Designing a minibinder against an ANTAR domain-containing protein

The target is an ANTAR domain-containing protein from a Clostridiaceae bacterium.

Target sequence: MRQLIVAFNDQQAAGTIRQVLLRHGLPVASACQSGAQVLQQASLTDGGVVICPYRLVDMTARELLHLLSDSFDLLLLVPPRQQGMLVDPGLYALTWPAQSQQLVQAARQLLETRQLNLGRQPTHAARTPQEQKVIEQAKYLLMNRRHCSEDEAHRMLQQKSMALGLRLAETALLLIDPDRAAAIEKDRRTR

Starting binder sequence: MSEEEEERREAAEAFLAFVDRIQASGAFDELSDEMAEMYDAIKEAVEAGDLEKAEDLVFALLRYLFYYILVDGLDPFDREADELYRRFRRLRYR

Structure prediction before any mutation:
């Protein structure tokens, strides 16, 4: 069963969101205070939804989604004063604080949509189908050449991505098609 | 020559020295001809003062090195390759 992971820099904020979700019967696996903690908890979970603001102490929501497996969706919570300024068109966003019912409805929809019609949701929000394919190809290559599990291959890519400051798909591209990876260096000026 | 130009030249020379150590180790024997061509092209670009071209070639060669390091498990070179990549990124995208 897919579960929720709540992440906020402030522990009280994370706890408040967790309590709202639990009160409405939604499955919350953990409440975290960093992207690194989210990634650790996600490795113990069979997919789900991460609920977080755009910036965590150690990474952005965009960066976090790029590091998560494709079994995770992300719900971005945007404060009213930052609405429109921080909206990433590729992320599902909700203005927060708001009515608890709006948060619960959005979280429930994302949990259930993955189970029903994953192929119909625009996946371009975080990754394109091509990016997902490159990541899977890179994991397959590592599994065969290093004689390791899929989880070990994923951790190798994730660790290299963190070391190089790259998205997971960009790191995967270094392994699968070094010539296409050349665009990575040209497009890095906004990070 | 400016301080920035000197830093960029020093980084390219450090990268060439790193490739020298890898080649001496024999880790890339089956691809040494292609790496040698990239190495020579970097050296020529540095000598010509075309540091932008030298850096483009360093990134190209680093992409091939990351393949062999990850795929073939050449752990002694992994950390230094990462540090050089970050150094060149810092110089390119200040």
């Amino acid at each position: 069963m897919r579960q929720l992971i709540v992440a906020f820099n402030d522990q009280q904020a994370a706890g408040t969101i967790r309590q709202v979700l639990l009160r409405h019967g939604l499955p919350v696996a953990s409440a975290c205070q960093s992207g690194a903690q989210v990634l650790q908890q996600a490795s113990l979970t069979d997919g789900g939804v991460v609920i977080c603001p755009y910036r965590l102490v150690d990474m952005t929501a965009r960066e976090l989604l790029h590091l998560l497996s494709d079994s995770f969706d992300l719900l971005l919570l945007v404060p009213p004063r930052q609405q429109g300024m921080l909206v990433d068109p590729g992320l599902y966003a909700l203005t927060w604080p708001a009515q608890s019912q709006q948060l619960v409805q959005a979280a429930r929809q994302l949990l259930e949509t993955r189970q029903l019609n994953l192929g119909r949701q625009p996946t371009h929000a975080a990754r394109t189908p091509q990016e997902q394919k490159v990541i899977e190809q890179a994991k397959y290559l590592l599994m065969n050449r290093r004689h390791c599990s899929e989880d070990e291959a994923h951790r190798m890519l994730q660790q290299k991505s963190m070391a190089l400051g790259l998205r997971l798909a960009e790191t995967a591209l270094l392994l699968i098609d070094p010539d296409r990876a050349a665009a990575i260096e040209k497009d890095r000026r906004t990070r | 020559m400016s301080e920035e130009e000197e830093e960029r030249r020093e980084a390219a020379e450090a990268f060439l020295a790193f490739v020298d150590r890898i080649q001496a180790s024999g880790a890339f024997d089956e691809l040494s001809d292609e790496m040698a061509e990239m190495y020579d092209a970097i050296k020529e670009a540095v000598e010509a003062g075309d540091l932008e071209k030298a850096e483009d070639l360093v990134f190209a060669l680093l992409r091939y090195l990351f393949y062999y390091i990850l795929v073939d498990g050449l752990d002694p070179f992994d950390r230094e390759a990462d540090e050089l990549y970050r150094r060149f990124r810092r110089l390119r995208y200040r």

All structures and outcomes here come from computational predictions of the binding interface, not from measurements.

Q: Do the binder replacements Arg63Tyr and Phe66Leu compromise predicted binding relative to the starting design?

A: No, they improve it, and both are kept. Tyr63 gives up arginine's hold on target Pro178, stays against Leu174, Ala181 and Ala182, and hydrogen-bonds to Glu185. Binder residue 66 shifts from target Leu164 to Leu174. A ring may suit this largely nonpolar patch, though either replacement could be responsible.

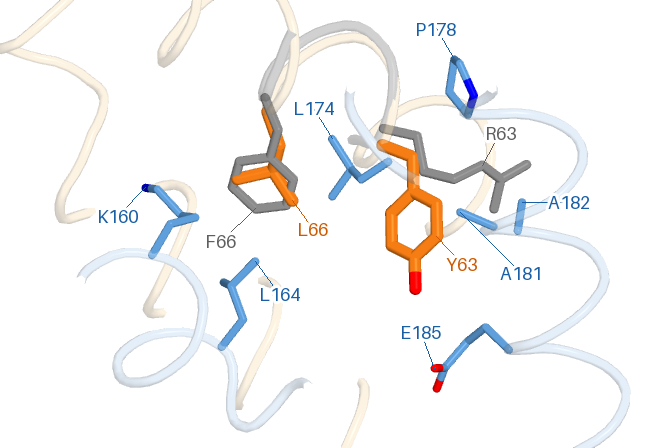
Arg63Tyr and Phe66Leu near target Leu164, Leu174 and Glu185, with old side chains gray, new ones orange and target residues blue. These views use one predicted model apiece and draw its polar contacts as dashes; a bond that most other predictions lack is treated as absent in the text.

Q: Is predicted binding better after Tyr93Arg, or not?

A: Better, yes, and it carries forward. Tyrosine contacts target Glu185, Arg188 and Arg189, whereas arginine lies against target Gln115. Binder Arg86 also gains a salt bridge to target Glu112, so the benefit may be indirect.

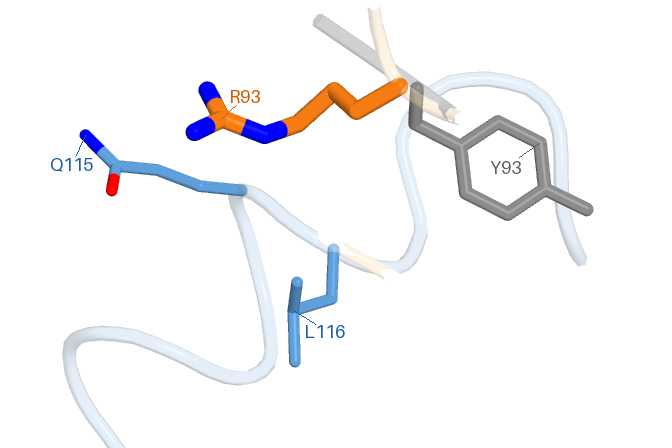
Tyr93Arg near target Gln115 and Leu116, with the old binder laid onto the new pose.

Q: May I ask whether Glu34Gln, Tyr64Phe, Val71Ile and Arg86Tyr are bad news for modelled binding?

A: Yes, very bad news. This candidate cannot be placed reliably on the target, so its contacts are unknown. It removes the hydroxyl that bonds to target Asp179 and the charge that pairs with target Glu112, and either loss might matter.

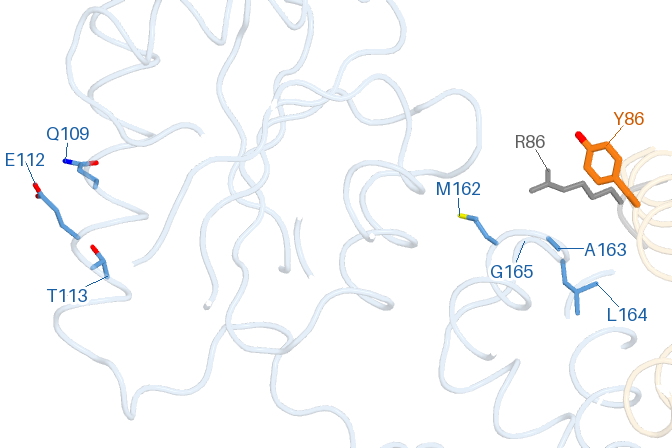
Arg86Tyr near target Gln109, Glu112, Thr113 and Ala163.

Q: Does Arg92Tyr compromise predicted binding relative to the best design so far?

A: Yes, it does. Tyrosine rests against target Glu185 and Arg189 and removes a like charge beside the latter, but loses arginine's hydrogen bond to the Glu185 backbone. Binder Arg86 also loses its salt bridge. These losses may outweigh the relief from repulsion.

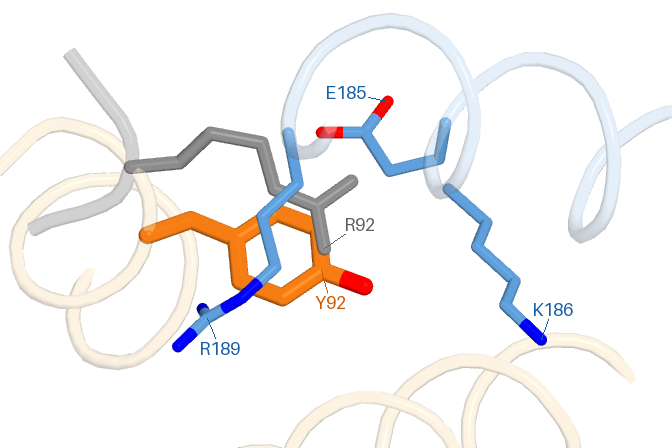
Arg92Tyr near target Glu185, Lys186 and Arg189.

Q: Is computed binding better after Phe59Arg, or not?

A: No, it is far worse. Phenylalanine on the binder's third helix lies against target Glu185, while arginine only grazes it despite their opposite charges. The ring's fit seems more valuable here than a possible charge pair.

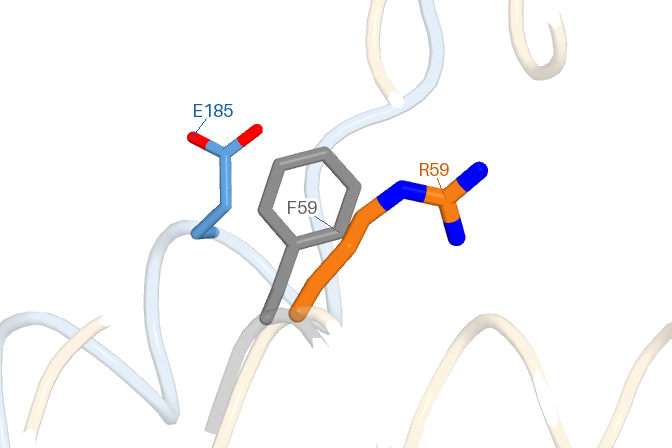
Phe59Arg beside target Glu185.

Q: Are Tyr67Phe and Arg93His bad news for predicted binding?

A: Yes, it falls sharply. Phe67 touches target Leu141 and Leu175 but lacks the hydroxyl that bonds to target Arg145. Binder residue 93 moves from target Gln115 to Arg188. The missing hydrogen bond is a plausible cause, though it is not tested alone.

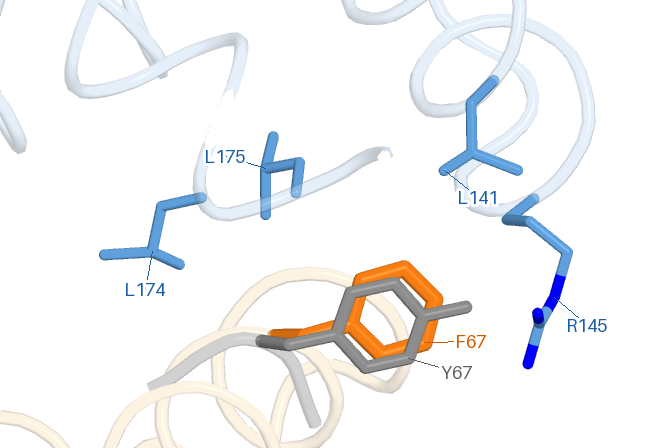
Tyr67Phe near target Leu141, Arg145 and Leu175.

Q: Do Tyr64Met, Asp72Asn, Asp82Ser and Tyr85Val compromise modelled binding?

A: Yes, they do. The aspartates' salt bridges to target Arg145 and Lys160 become hydrogen bonds from neutral side chains. Binder residue 64 loses target Asp179, and the smaller Val85 no longer reaches target Leu166. Weaker charge pairing and thinner packing may both contribute.

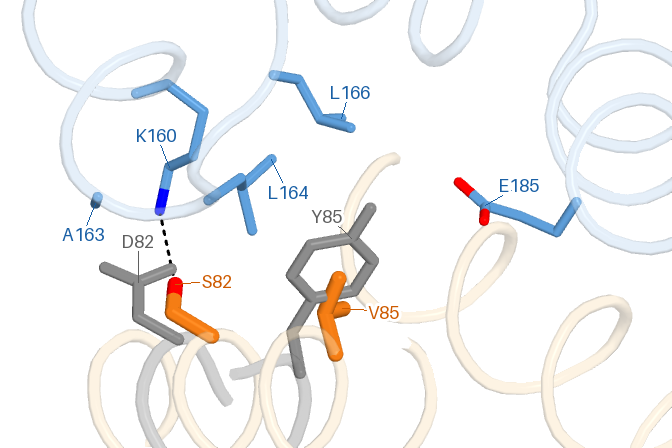
Asp82Ser and Tyr85Val near target Lys160, Leu164 and Leu166.

Q: Is predicted binding better after Tyr85Phe, Arg86Ile, Arg92Tyr and Arg93Tyr, or not?

A: Better, yes, and all four are kept. Phe85 holds target Leu164 and Leu166 without a hydroxyl, and Ile86 trades arginine's polar network for contact with that same Leu164. Tyr92 rests against target Glu185 and Arg189, while the restored Tyr93 makes only light contact. Nonpolar cover for the leucines may explain the gain. Arg92Tyr hurts on its own, so here it is either offset or helped by its neighbours.

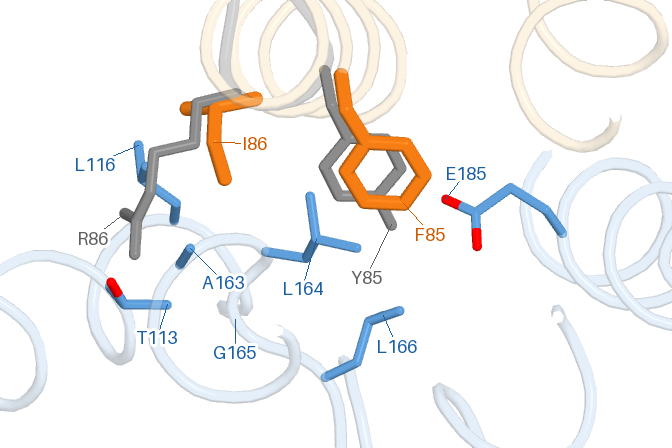
Arg86Ile and Tyr85Phe near target Ala163, Leu164 and Leu166.

Q: Would you say Tyr63Met and Phe85Gln are bad news for expected binding?

A: Yes, very bad, and no trustworthy complex emerges. The binder loses rings that cover target Leu174 and Ala181 on one side and Leu164 and Leu166 on the other. Flexible methionine and polar glutamine may be poor substitutes, but their effects cannot be separated.

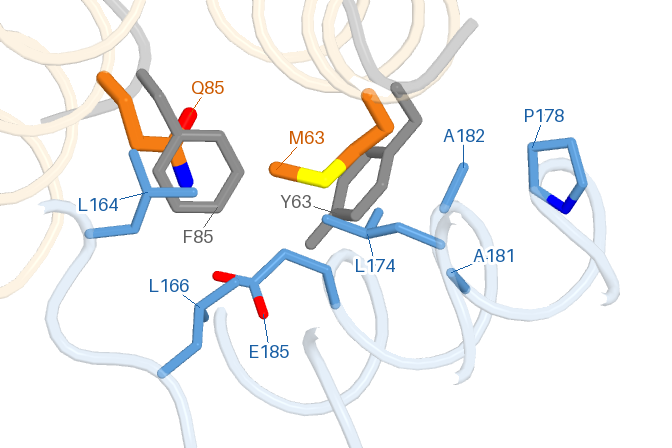
Tyr63Met and Phe85Gln near target Leu164, Leu166, Leu174 and Ala181.

Q: Do Ala60Asp and Val71Ala compromise predicted binding?

A: No, this is an improvement and becomes the best design so far. Where Ala60 only brushes target Ala182, Asp60 forms a salt bridge with target Lys186. Ala71 sits more loosely by target Arg145 than valine does, and binder Tyr67 gains contact with target Pro178. The charge pair, the extra room or both may help.

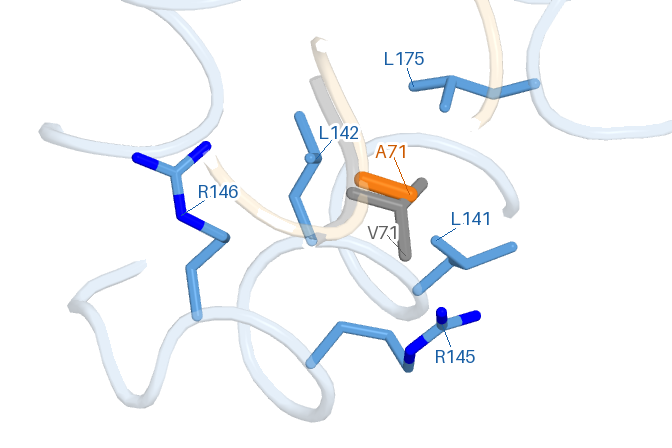
Val71Ala near target Leu141, Arg145 and Leu175.

Q: Is computed binding better after Asp29Gly and Lys53Arg, or not?

A: Not better; it is about the same, and neither is kept. These binder positions have no stable contact with the target before or after, which probably explains the indifference.

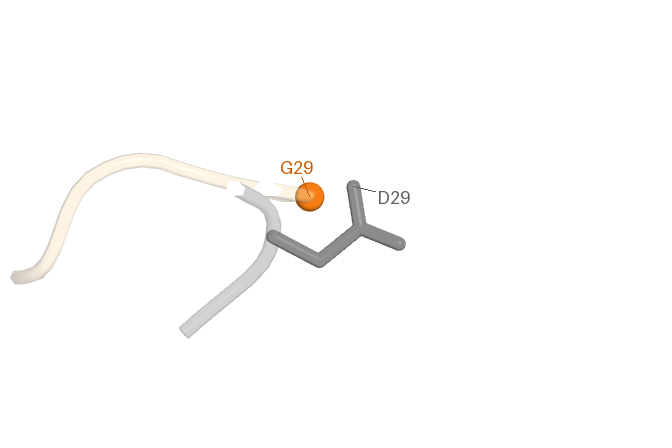
Asp29Gly, with the old binder laid onto the new pose and no target residue close enough to draw.

Q: May I ask whether Ala71Trp and Ile86Leu are bad news for predicted binding?

A: Yes, they are. Tryptophan makes fuller contact than alanine with target Leu141, Arg145 and Leu175, but binder Tyr64 and Tyr67 lose their hydrogen bonds. Leu86 touches target Leu164 as isoleucine does, so suspicion falls on the bulky ring disturbing its neighbours.

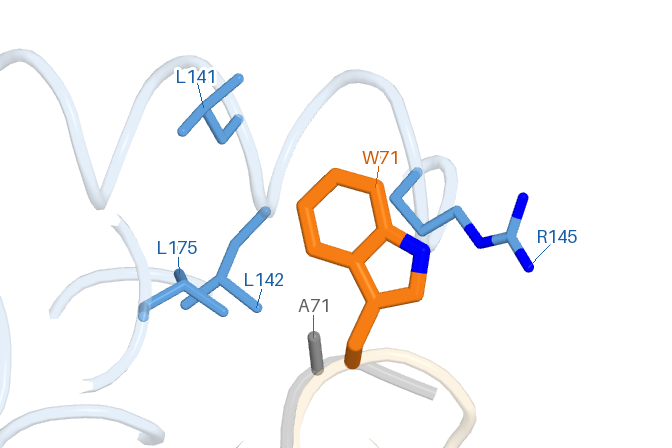
Ala71Trp near target Leu141, Leu142, Arg145 and Leu175.

Q: Do Glu52Lys, Ala71Gly, Asp72Phe and Tyr93Arg compromise modelled binding?

A: Yes, they compromise it. Lys52 brings a like charge to target Arg189, Phe72 forfeits the salt bridge to target Arg145, and Gly71 remains in light contact. Arg93 pairs with target Glu185 but sits near the positive Arg188. Charge mismatch may be the cost, though Tyr93Arg alone helps in an earlier setting.

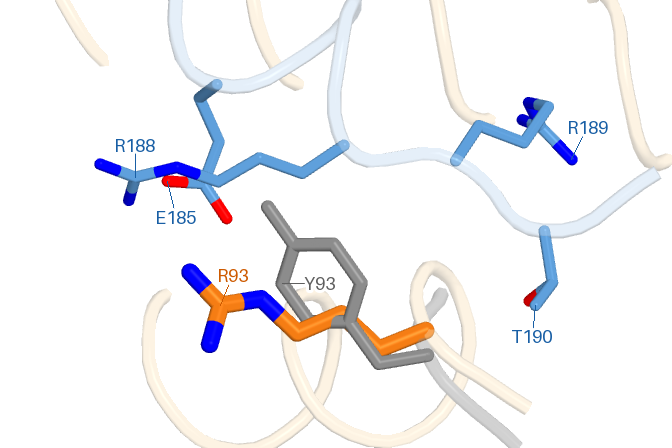
Tyr93Arg near target Glu185, Arg188 and Thr190.

Q: Is predicted binding better after Arg79Asp, or not?

A: No, it is much worse, and the binder's placement becomes uncertain. Binder Arg79 has no lasting contact with the target, so the contacts do not explain this result.

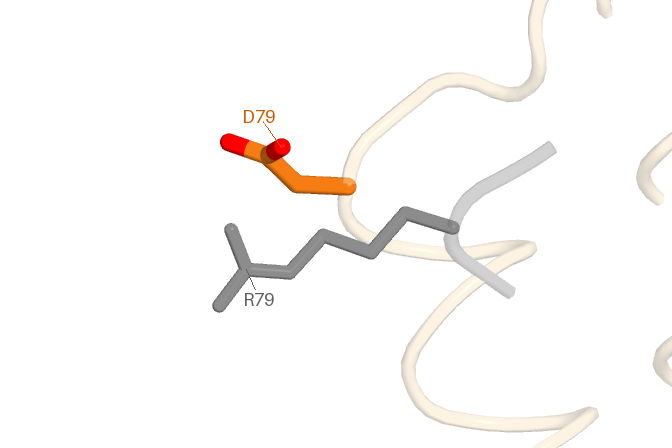
Arg79Asp laid onto the earlier design's pose, with no target residue close enough to draw.

Q: Are Asp33Pro and Ile86Arg bad news for computed binding?

A: Yes, very bad news, with no dependable complex to inspect. Binder Asp33 has no steady target contact, but proline could disrupt its helix. Arginine replaces a nonpolar partner of target Leu164, yet earlier designs accommodate Arg86, so it cannot simply be blamed.

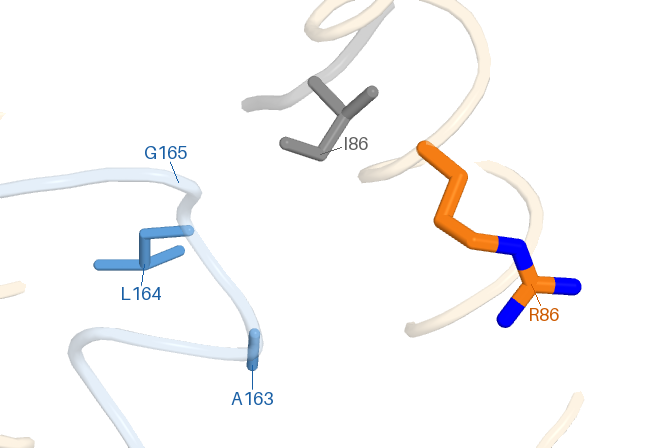
Ile86Arg laid onto the earlier design's pose, near target Ala163, Leu164 and Gly165.

The best design overall is the candidate that adds Ala60Asp and Val71Ala. It also carries Arg63Tyr, Phe66Leu, Tyr85Phe, Arg86Ile and Arg92Tyr, with position 93 back to tyrosine. Its predicted binding is far better than that of the starting design, and its interface is modelled with confidence.

Final binder sequence: MSEEEEERREAAEAFLAFVDRIQASGAFDELSDEMAEMYDAIKEAVEAGDLEKAEDLVFDLLYYLLYYILADGLDPFDREADELFIRFRRLYYR

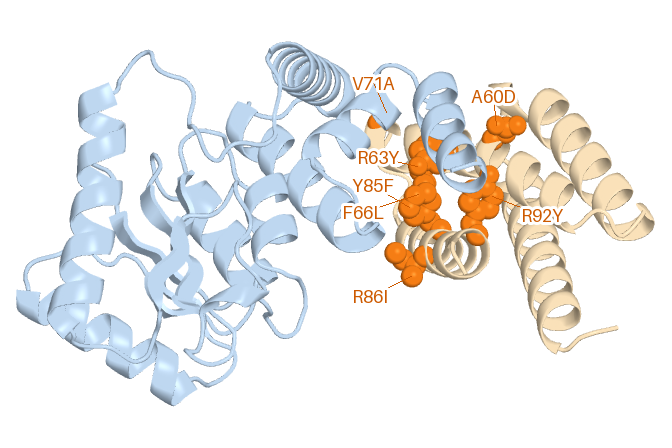
The whole final complex, with the target pale blue, the binder pale orange and side chains that differ from the start as orange spheres.

What, then, does this target want? On the binder's third helix, the predictions favor phenylalanine at 59 against target Glu185, with tyrosine at 63 and leucine at 66 over target Leu174. They also favor keeping tyrosines at 64 and 67, which hydrogen-bond to target Asp179 and Arg145. On the fourth helix, they favor a ring at 85 and a nonpolar side chain at 86 around target Leu164. Of these choices, only position 59 is tested alone.

Around that core, the predictions favor acidic binder residues facing positive charges: Glu55 for target Arg189, Asp60 for target Lys186, Asp72 for target Arg145, and Asp78 and Asp82 for target Lys160. Alanine suits binder position 71, while the best choices at 92 and 93 appear to depend on their neighbours.

The predictions argue against arginine at 59 and aspartate at 79. On the less direct evidence of combined replacements, they also discourage stripping away the core rings, neutralizing the paired aspartates, adding bulk at 71 or putting proline into the binder's second helix.